User: My target is a bacterial universal stress protein. Where does this 64-residue minibinder sit on it?

Target: MLRRVLIVLENEEVCRQAVDYARELAGRMGAEVTLLMLVEMALLDRGALGRKRSALNELDERAGRLLAEIGAEFLREGIATSAALRVGDPAQELVKFLAERPPFQVAIWGSGQELPAPARRHWLAKAAGALECSLLAVQARQRPQASAPAAEAAGEQPTVSNTGRSKPAGDRKRQ

Starting binder: MRFIRVYPNGESVEREVTEEEMKRMLSQSTARLVMFFLKHEDGSPYIRYLIEAKDGSKLIFIKD

Computed backbone of the complex, before any changes:
Amino acid sequence: MLRRVLIVLENEEVCRQAVDYARELAGRMGAEVTLLMLVEMALLDRGALGRKRSALNELDERAGRLLAEIGAEFLREGIATSAALRVGDPAQELVKFLAERPPFQVAIWGSGQELPAPARRHWLAKAAGALECSLLAVQARQRPQASAPAAEAAGEQPTVSNTGRSKPAGDRKRQ
Amino acid sequence: MRFIRVYPNGESVEREVTEEEMKRMLSQSTARLVMFFLKHEDGSPYIRYLIEAKDGSKLIFIKD
Repeated sequence: MLRRVLIVLENEEVCRQAVDYARELAGRMGAEVTLLMLVEMALLDRGALGRKRSALNELDERAGRLLAEIGAEFLREGIATSAALRVGDPAQELVKFLAERPPFQVAIWGSGQELPAPARRHWLAKAAGALECSLLAVQARQRPQASAPAAEAAGEQPTVSNTGRSKPAGDRKRQ
Repeated sequence: MRFIRVYPNGESVEREVTEEEMKRMLSQSTARLVMFFLKHEDGSPYIRYLIEAKDGSKLIFIKD
């Protein structure tokens, strides 16, 4: 069974550390990668003087170049990769995207070194429960695991966290 | 390059398009763009683009 890694990006924001980590992880796992960029429609509506169609064209060009640059890096290392751009309500678009595809074994937050905090009412909290796997954030300054079992920064920002997710699906062999 | 439009009923039409025509079609997309990062047999890289249209059609661009 081919393993699959998802990289979630919001609003053209790319954390290179997270993307680089995902590339190394996918290589070690022999996994294919999907890059998913979710852009809020409200950001496109901010250009009150610009037309919505023109804003979408500019987004397609910018996002397309950004995703192409990232995908080329993965391809150069022999990692099977695809990318998707979705515009709308990010929570709804993430749920729809996941429903259209086989499950991922790992998801990585690609837009920052920390998962957005649930107290900030970020859309991820509403949608992360649709993931059947852990959603990880990658921190650059992580010391060699002095945070052994979870003691260090336990409730704050582990390198691995599940935002709003119910318990795991149990034994992986059921996939 | 080859352009294939697959309609929801499964029928398809195929024609040749230039890279400029493809870019125009992408710029008019619904922003449901999918990109596949592939290699030709000689190892050179290319991207296959797929646009998911609102009517359920899939617009596929294949560069040989």

Model: The site combines a target helix, around L56 to L75, with the neighboring strand, T81 to R86, and nearby E100 and R101. The binder's third strand pairs with that strand: binder L33, M35 and F37 make backbone hydrogen bonds to target L85, A83 and T81, respectively. All structures and outcomes here are computed, with no experimental confirmation.

User: What does V34D do in the binder's third strand?

Model: V34D is predicted to bind far better. Valine only grazes target A83, A84 and R101, whereas aspartate forms a salt bridge with target R86, and binder L33 gains a backbone hydrogen bond to that arginine. A negative charge probably suits this basic patch. The variant becomes the parent sequence, the baseline for further steps.

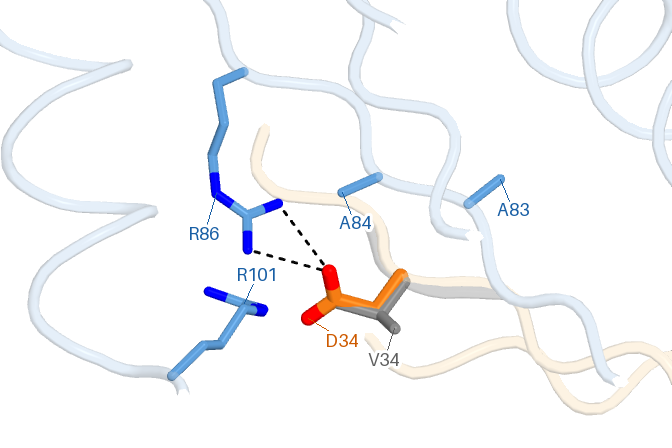
V34D near target A83, A84, R86 and R101, with the old side chain gray, the new one orange and target residues blue. Each close-up shows one of several predicted models, with close polar atoms joined by dashes; some don't hold up in repeat predictions, and the text doesn't count them.

User: What about D34P?

Model: D34P ranks far lower than the parent sequence, and no reliable pose emerges. Proline cannot make the salt bridge to target R86, and its constrained backbone may distort the pairing strand.

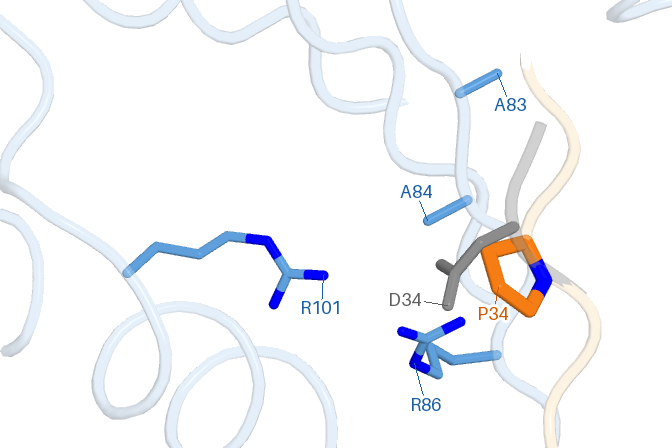
D34P laid onto the earlier design's pose, near target R86 and R101.

User: And L33K, next door?

Model: L33K underperforms in silico. Lysine keeps the backbone bonds and forms a salt bridge with target D60, while binder D34 gains one with target R101. However, leucine's packing against target L85 disappears, as does binder A31's against target V87. The added charge pairs apparently do not repay the lost nonpolar contact, so leucine stays.

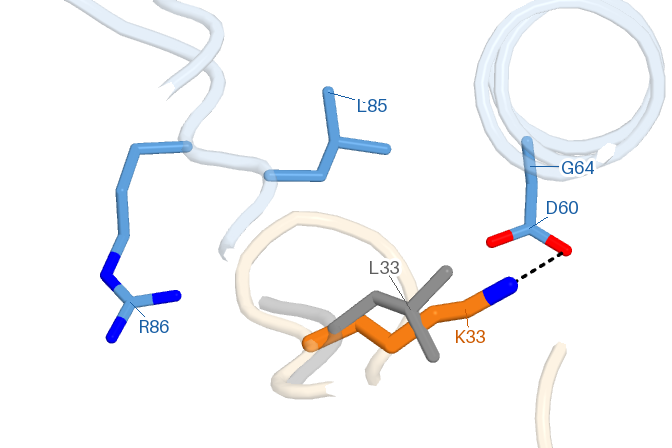
L33K with target D60, G64, L85 and R86.

User: How does D34G fare?

Model: The modelled interaction gets far weaker, and the binder cannot be placed with confidence. Glycine removes the charge that pairs with target R86 and probably makes the strand too flexible.

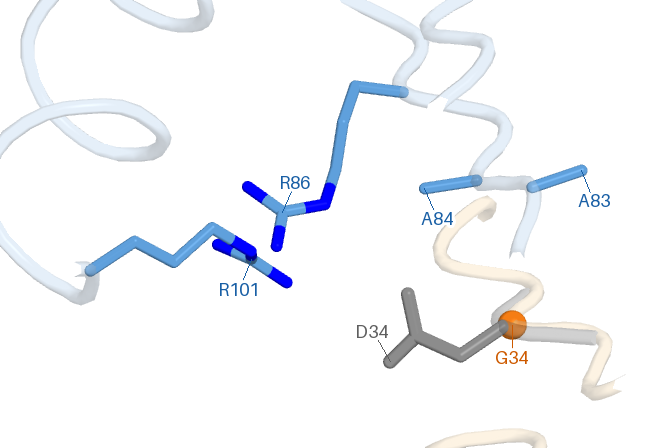
D34G beside target A83, A84, R86 and R101.

User: What happens with D34L?

Model: D34L ranks lower. Leucine rests against target A84, but the salt bridge and binder L33's backbone bond to target R86 are gone. New hydrogen bonds from binder S27 and A31 to target N57 and V87 do not make up the difference. The penalty is smaller than with proline or glycine, plausibly because leucine still suits a strand. Aspartate is retained.

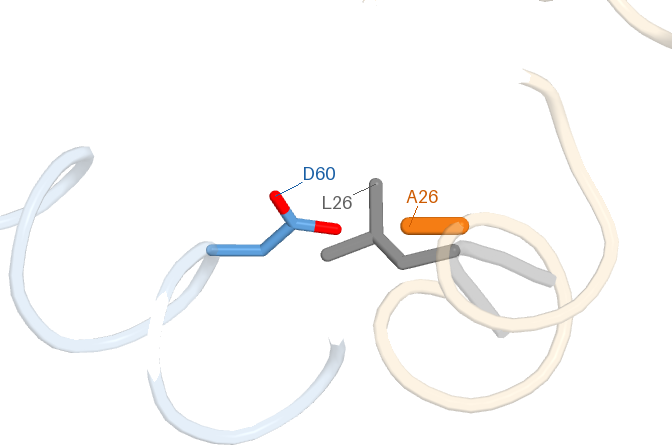
D34L beside target A83, A84, R86 and R101.

User: What about L26A, in the binder's first helix?

Model: L26A ranks about the same. Leucine only brushes target N57 and D60, and alanine still brushes D60, so there seems little to lose. The parent sequence keeps leucine.

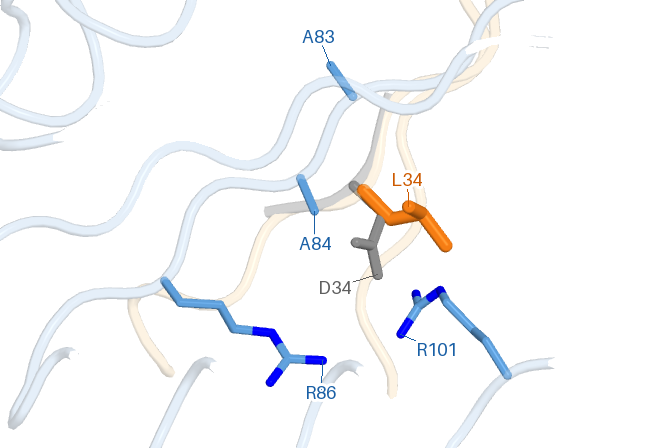
L26A next to target D60.

User: And F36Y, back on the pairing strand?

Model: F36Y is computed to be neutral and is not adopted. Either ring lies against target S82, and the added hydroxyl finds no new partner.

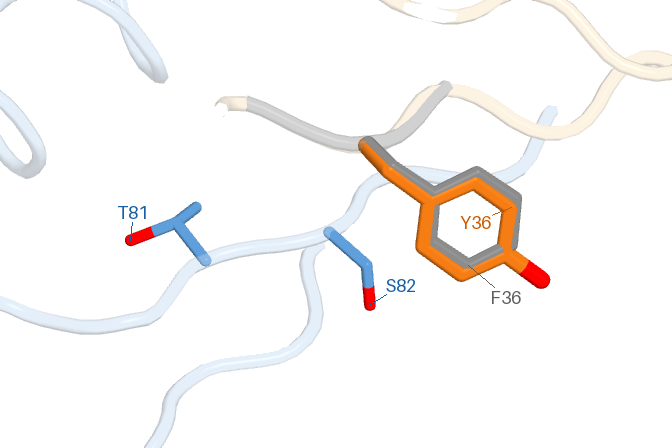
F36Y with target T81 and S82.

User: What does M35W do?

Model: M35W is predicted to bind far worse. Methionine, in the middle of the strand, nestles against target L67, A68 and A83. Tryptophan keeps the backbone bond and adds contact with target G64, A84 and L85, but leaves A68. Binder L33 now meets target D60, while binder F37 loses target L75. The bulky ring may shift the binder away from that end of the helix.

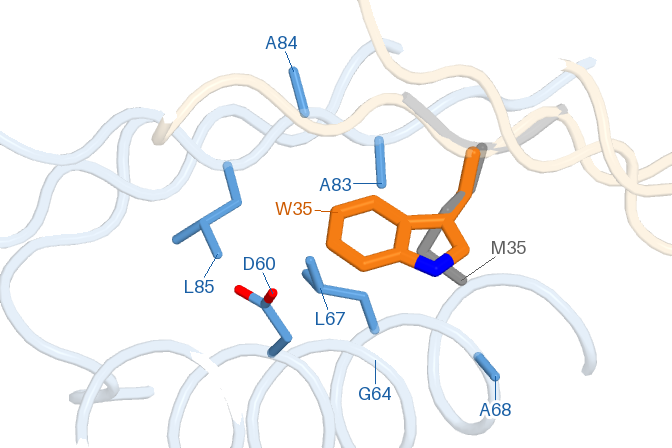
M35W among target G64, L67, A68, A83 and L85.

User: And M35Y?

Model: M35Y also ranks far lower, so methionine stays. Tyrosine contacts target G64, L67 and A83 but not A68, and binder F37 again loses target L75. Binder R32 gains a salt bridge to target E93 but approaches the like-charged K96. The shared losses suggest that aromatic rings fit poorly here.

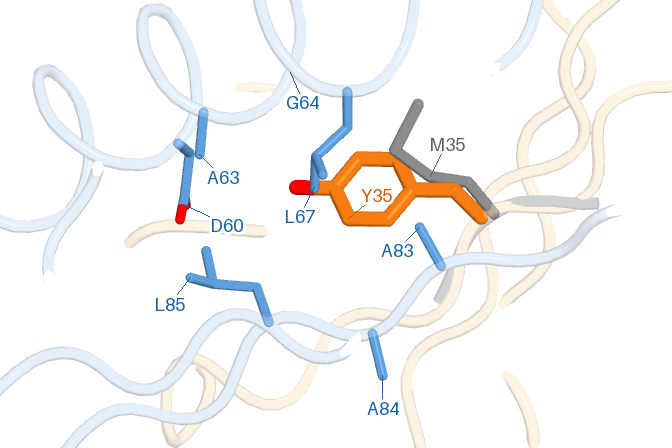
M35Y among target G64, L67, A83 and L85.

User: What about F37Y, further along the strand?

Model: F37Y is computed to be strongly unfavorable, with no dependable pose. Phenylalanine sits against target A68, G71, L75, T81 and S82, between helix and strand. That largely nonpolar hollow may offer a hydroxyl neither room nor a partner.

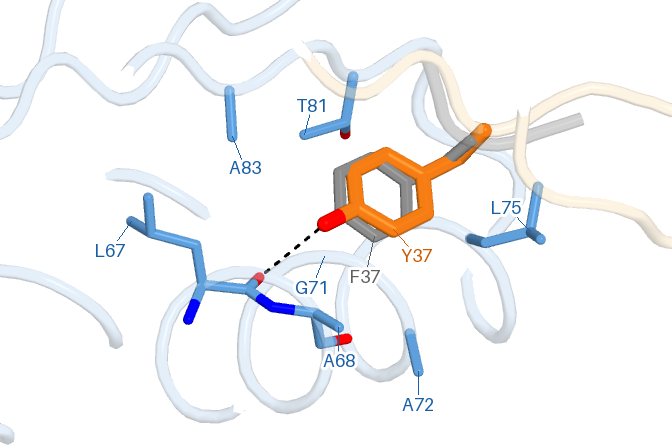
F37Y with target A68, G71, L75 and T81.

User: How does R32H compare, at the strand's start?

Model: R32H leaves the ranking essentially unchanged. Arginine forms a salt bridge with target E100 but lies against the like-charged target R86. Histidine gives up the bridge, stays against R86 and hydrogen-bonds to it. These effects may cancel, and arginine remains.

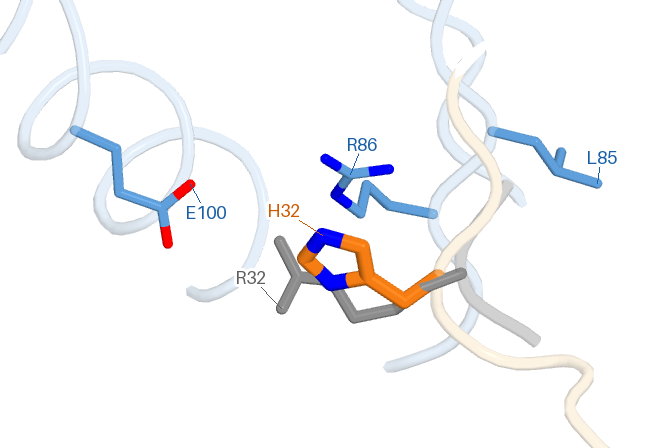
R32H near target L85, R86 and E100.

User: And A31G, in the loop just before it?

Model: A31G outperforms the parent sequence in silico. Alanine's packing against target V87 gives way to a backbone hydrogen bond with that residue, and binder L26 gains contact with target E61. Glycine's flexibility may let the strand pairing extend. This substitution joins V34D in the parent sequence.

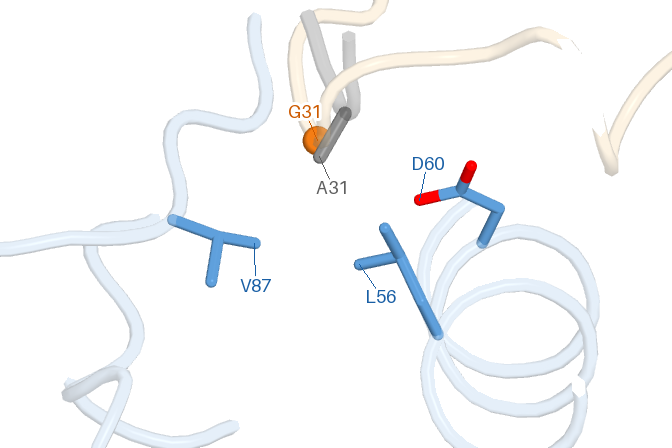
A31G with target L56, D60 and V87.

User: What does L38F do?

Model: L38F ranks lower and is dropped. Both side chains at this strand position only skim target L75, and binder K39 gains a hydrogen bond to the L75 backbone. The contacts do not explain the decline.

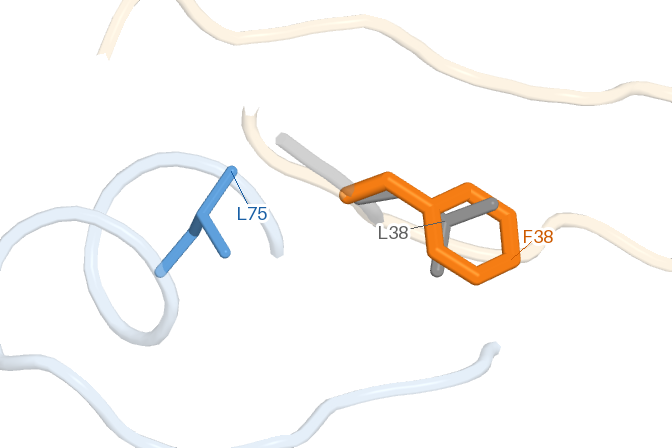
L38F next to target L75.

User: What happens with F37R?

Model: F37R is predicted to bind far worse, and its placement is uncertain. Putting a charge where phenylalanine meets target A68, G71 and L75 would probably mean shedding water with little in return.

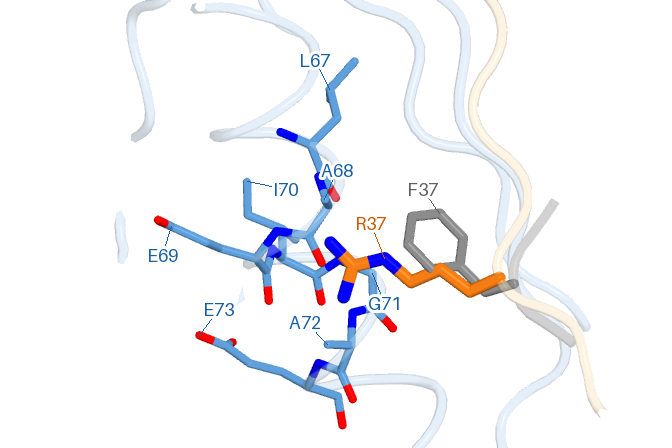
F37R laid onto the earlier design's pose, near target L67, A68, G71 and A72.

User: And K39R, toward the strand's far end?

Model: With K39R, the modelled interaction holds about steady. Both residues lean on target L75, and arginine adds a hydrogen bond to its backbone. That bond may be worth little in competition with water. Lysine stays.

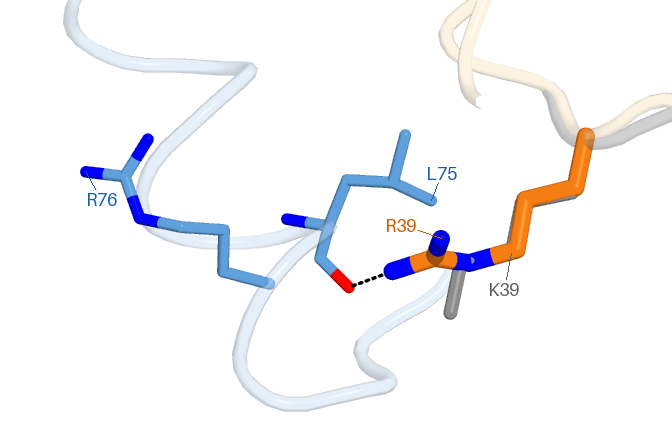
K39R with target L75 and R76.

User: How about F37V?

Model: F37V underperforms by a wide margin in silico, giving no trustworthy pose. Valine is nonpolar and suits strands, but is probably too short to span from target T81 to G71 and L75 as phenylalanine does.

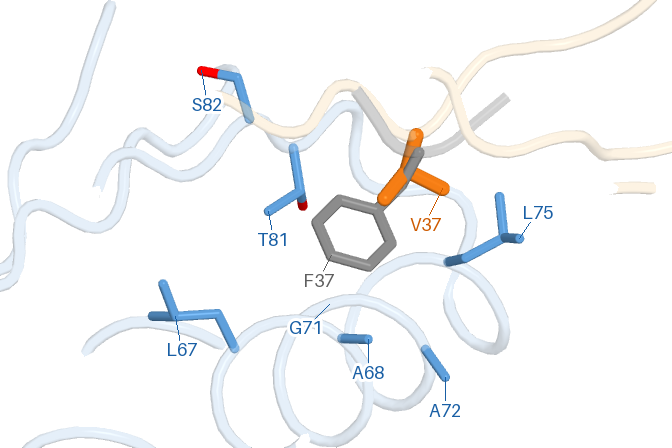
F37V among target A68, G71, L75, T81 and S82.

User: What does M35I do?

Model: M35I is computed to be unfavorable. Isoleucine keeps the backbone bond to target A83 and contact with G64 and L67, but loses methionine's packing against A68 and A83. Binder I47 also loses target A68. A shorter, branched side chain seems unable to fill the same space.

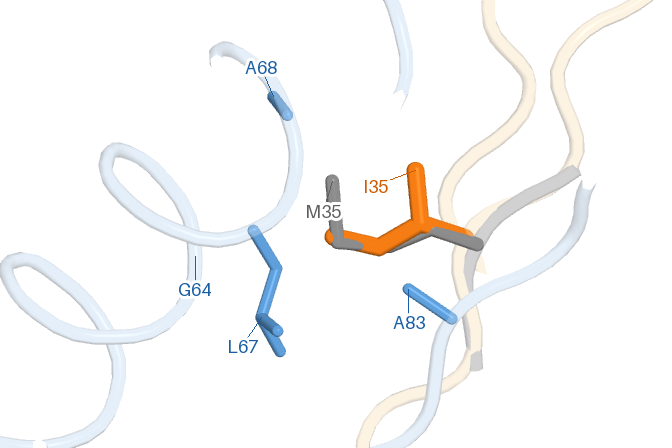
M35I with target G64, L67, A68 and A83.

User: And K23Y, in the first helix?

Model: K23Y ranks far higher and is kept. Lysine rests only on target E61, whereas tyrosine lies across D60, E61, G64 and R65 and hydrogen-bonds to the R65 backbone. Target G64, lacking a side chain, probably leaves room for the ring.

Binder E19 also gains a salt bridge to target R65, binder R24 a backbone hydrogen bond to target N57, and binder S27 contact with target L56. In exchange, binder L26 leaves target E61, and binder S29 and G31 lose their hydrogen bonds to target D60 and V87, suggesting that the helix settles differently.

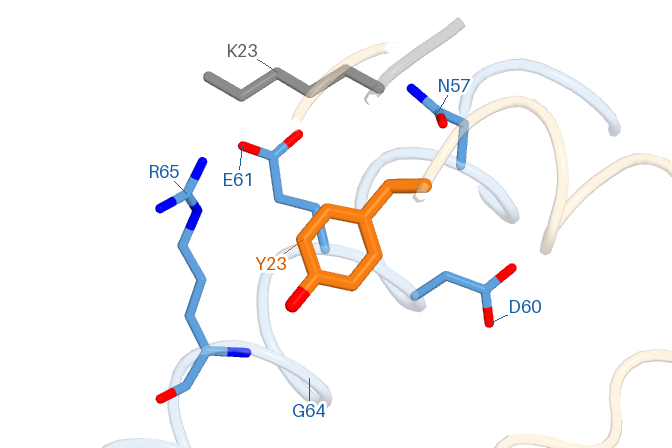
K23Y with target N57, D60, E61, G64 and R65.

User: Which design ranks highest overall?

Model: The one carrying K23Y, A31G and V34D. It is predicted to bind far better than the start, with a confidently modelled interface.

Final binder: MRFIRVYPNGESVEREVTEEEMYRMLSQSTGRLDMFFLKHEDGSPYIRYLIEAKDGSKLIFIKD

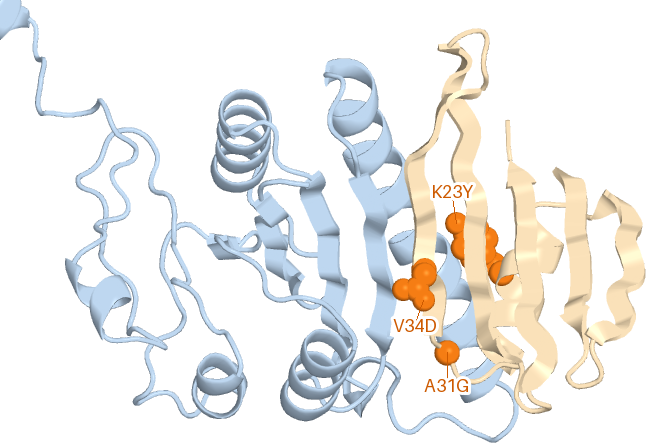
The final complex, with the target pale blue, the binder pale orange and side chains that differ from the start as orange spheres.

User: What does this target want from a binder?

Model: The predictions favor a strand paired with target T81 to L85 and carrying well-fitted nonpolar side chains: leucine at binder position 33 against target L85, flexible methionine at 35 against target L67, A68 and A83, and phenylalanine at 37 against target G71 and L75.

Around that core, they favor aspartate at binder position 34, which pairs with target R86 and R101 in the final design, and tyrosine at 23 across the target helix. Glycine at 31 helps when introduced, although its backbone bond does not persist. Binder positions 26, 32, 36 and 39 tolerate the substitutions tried.

They disfavor proline, glycine or a nonpolar replacement for the binder's aspartate at 34, lysine at 33, aromatic rings or isoleucine at 35, phenylalanine at 38, and a hydroxyl, a positive charge or a much smaller side chain at 37.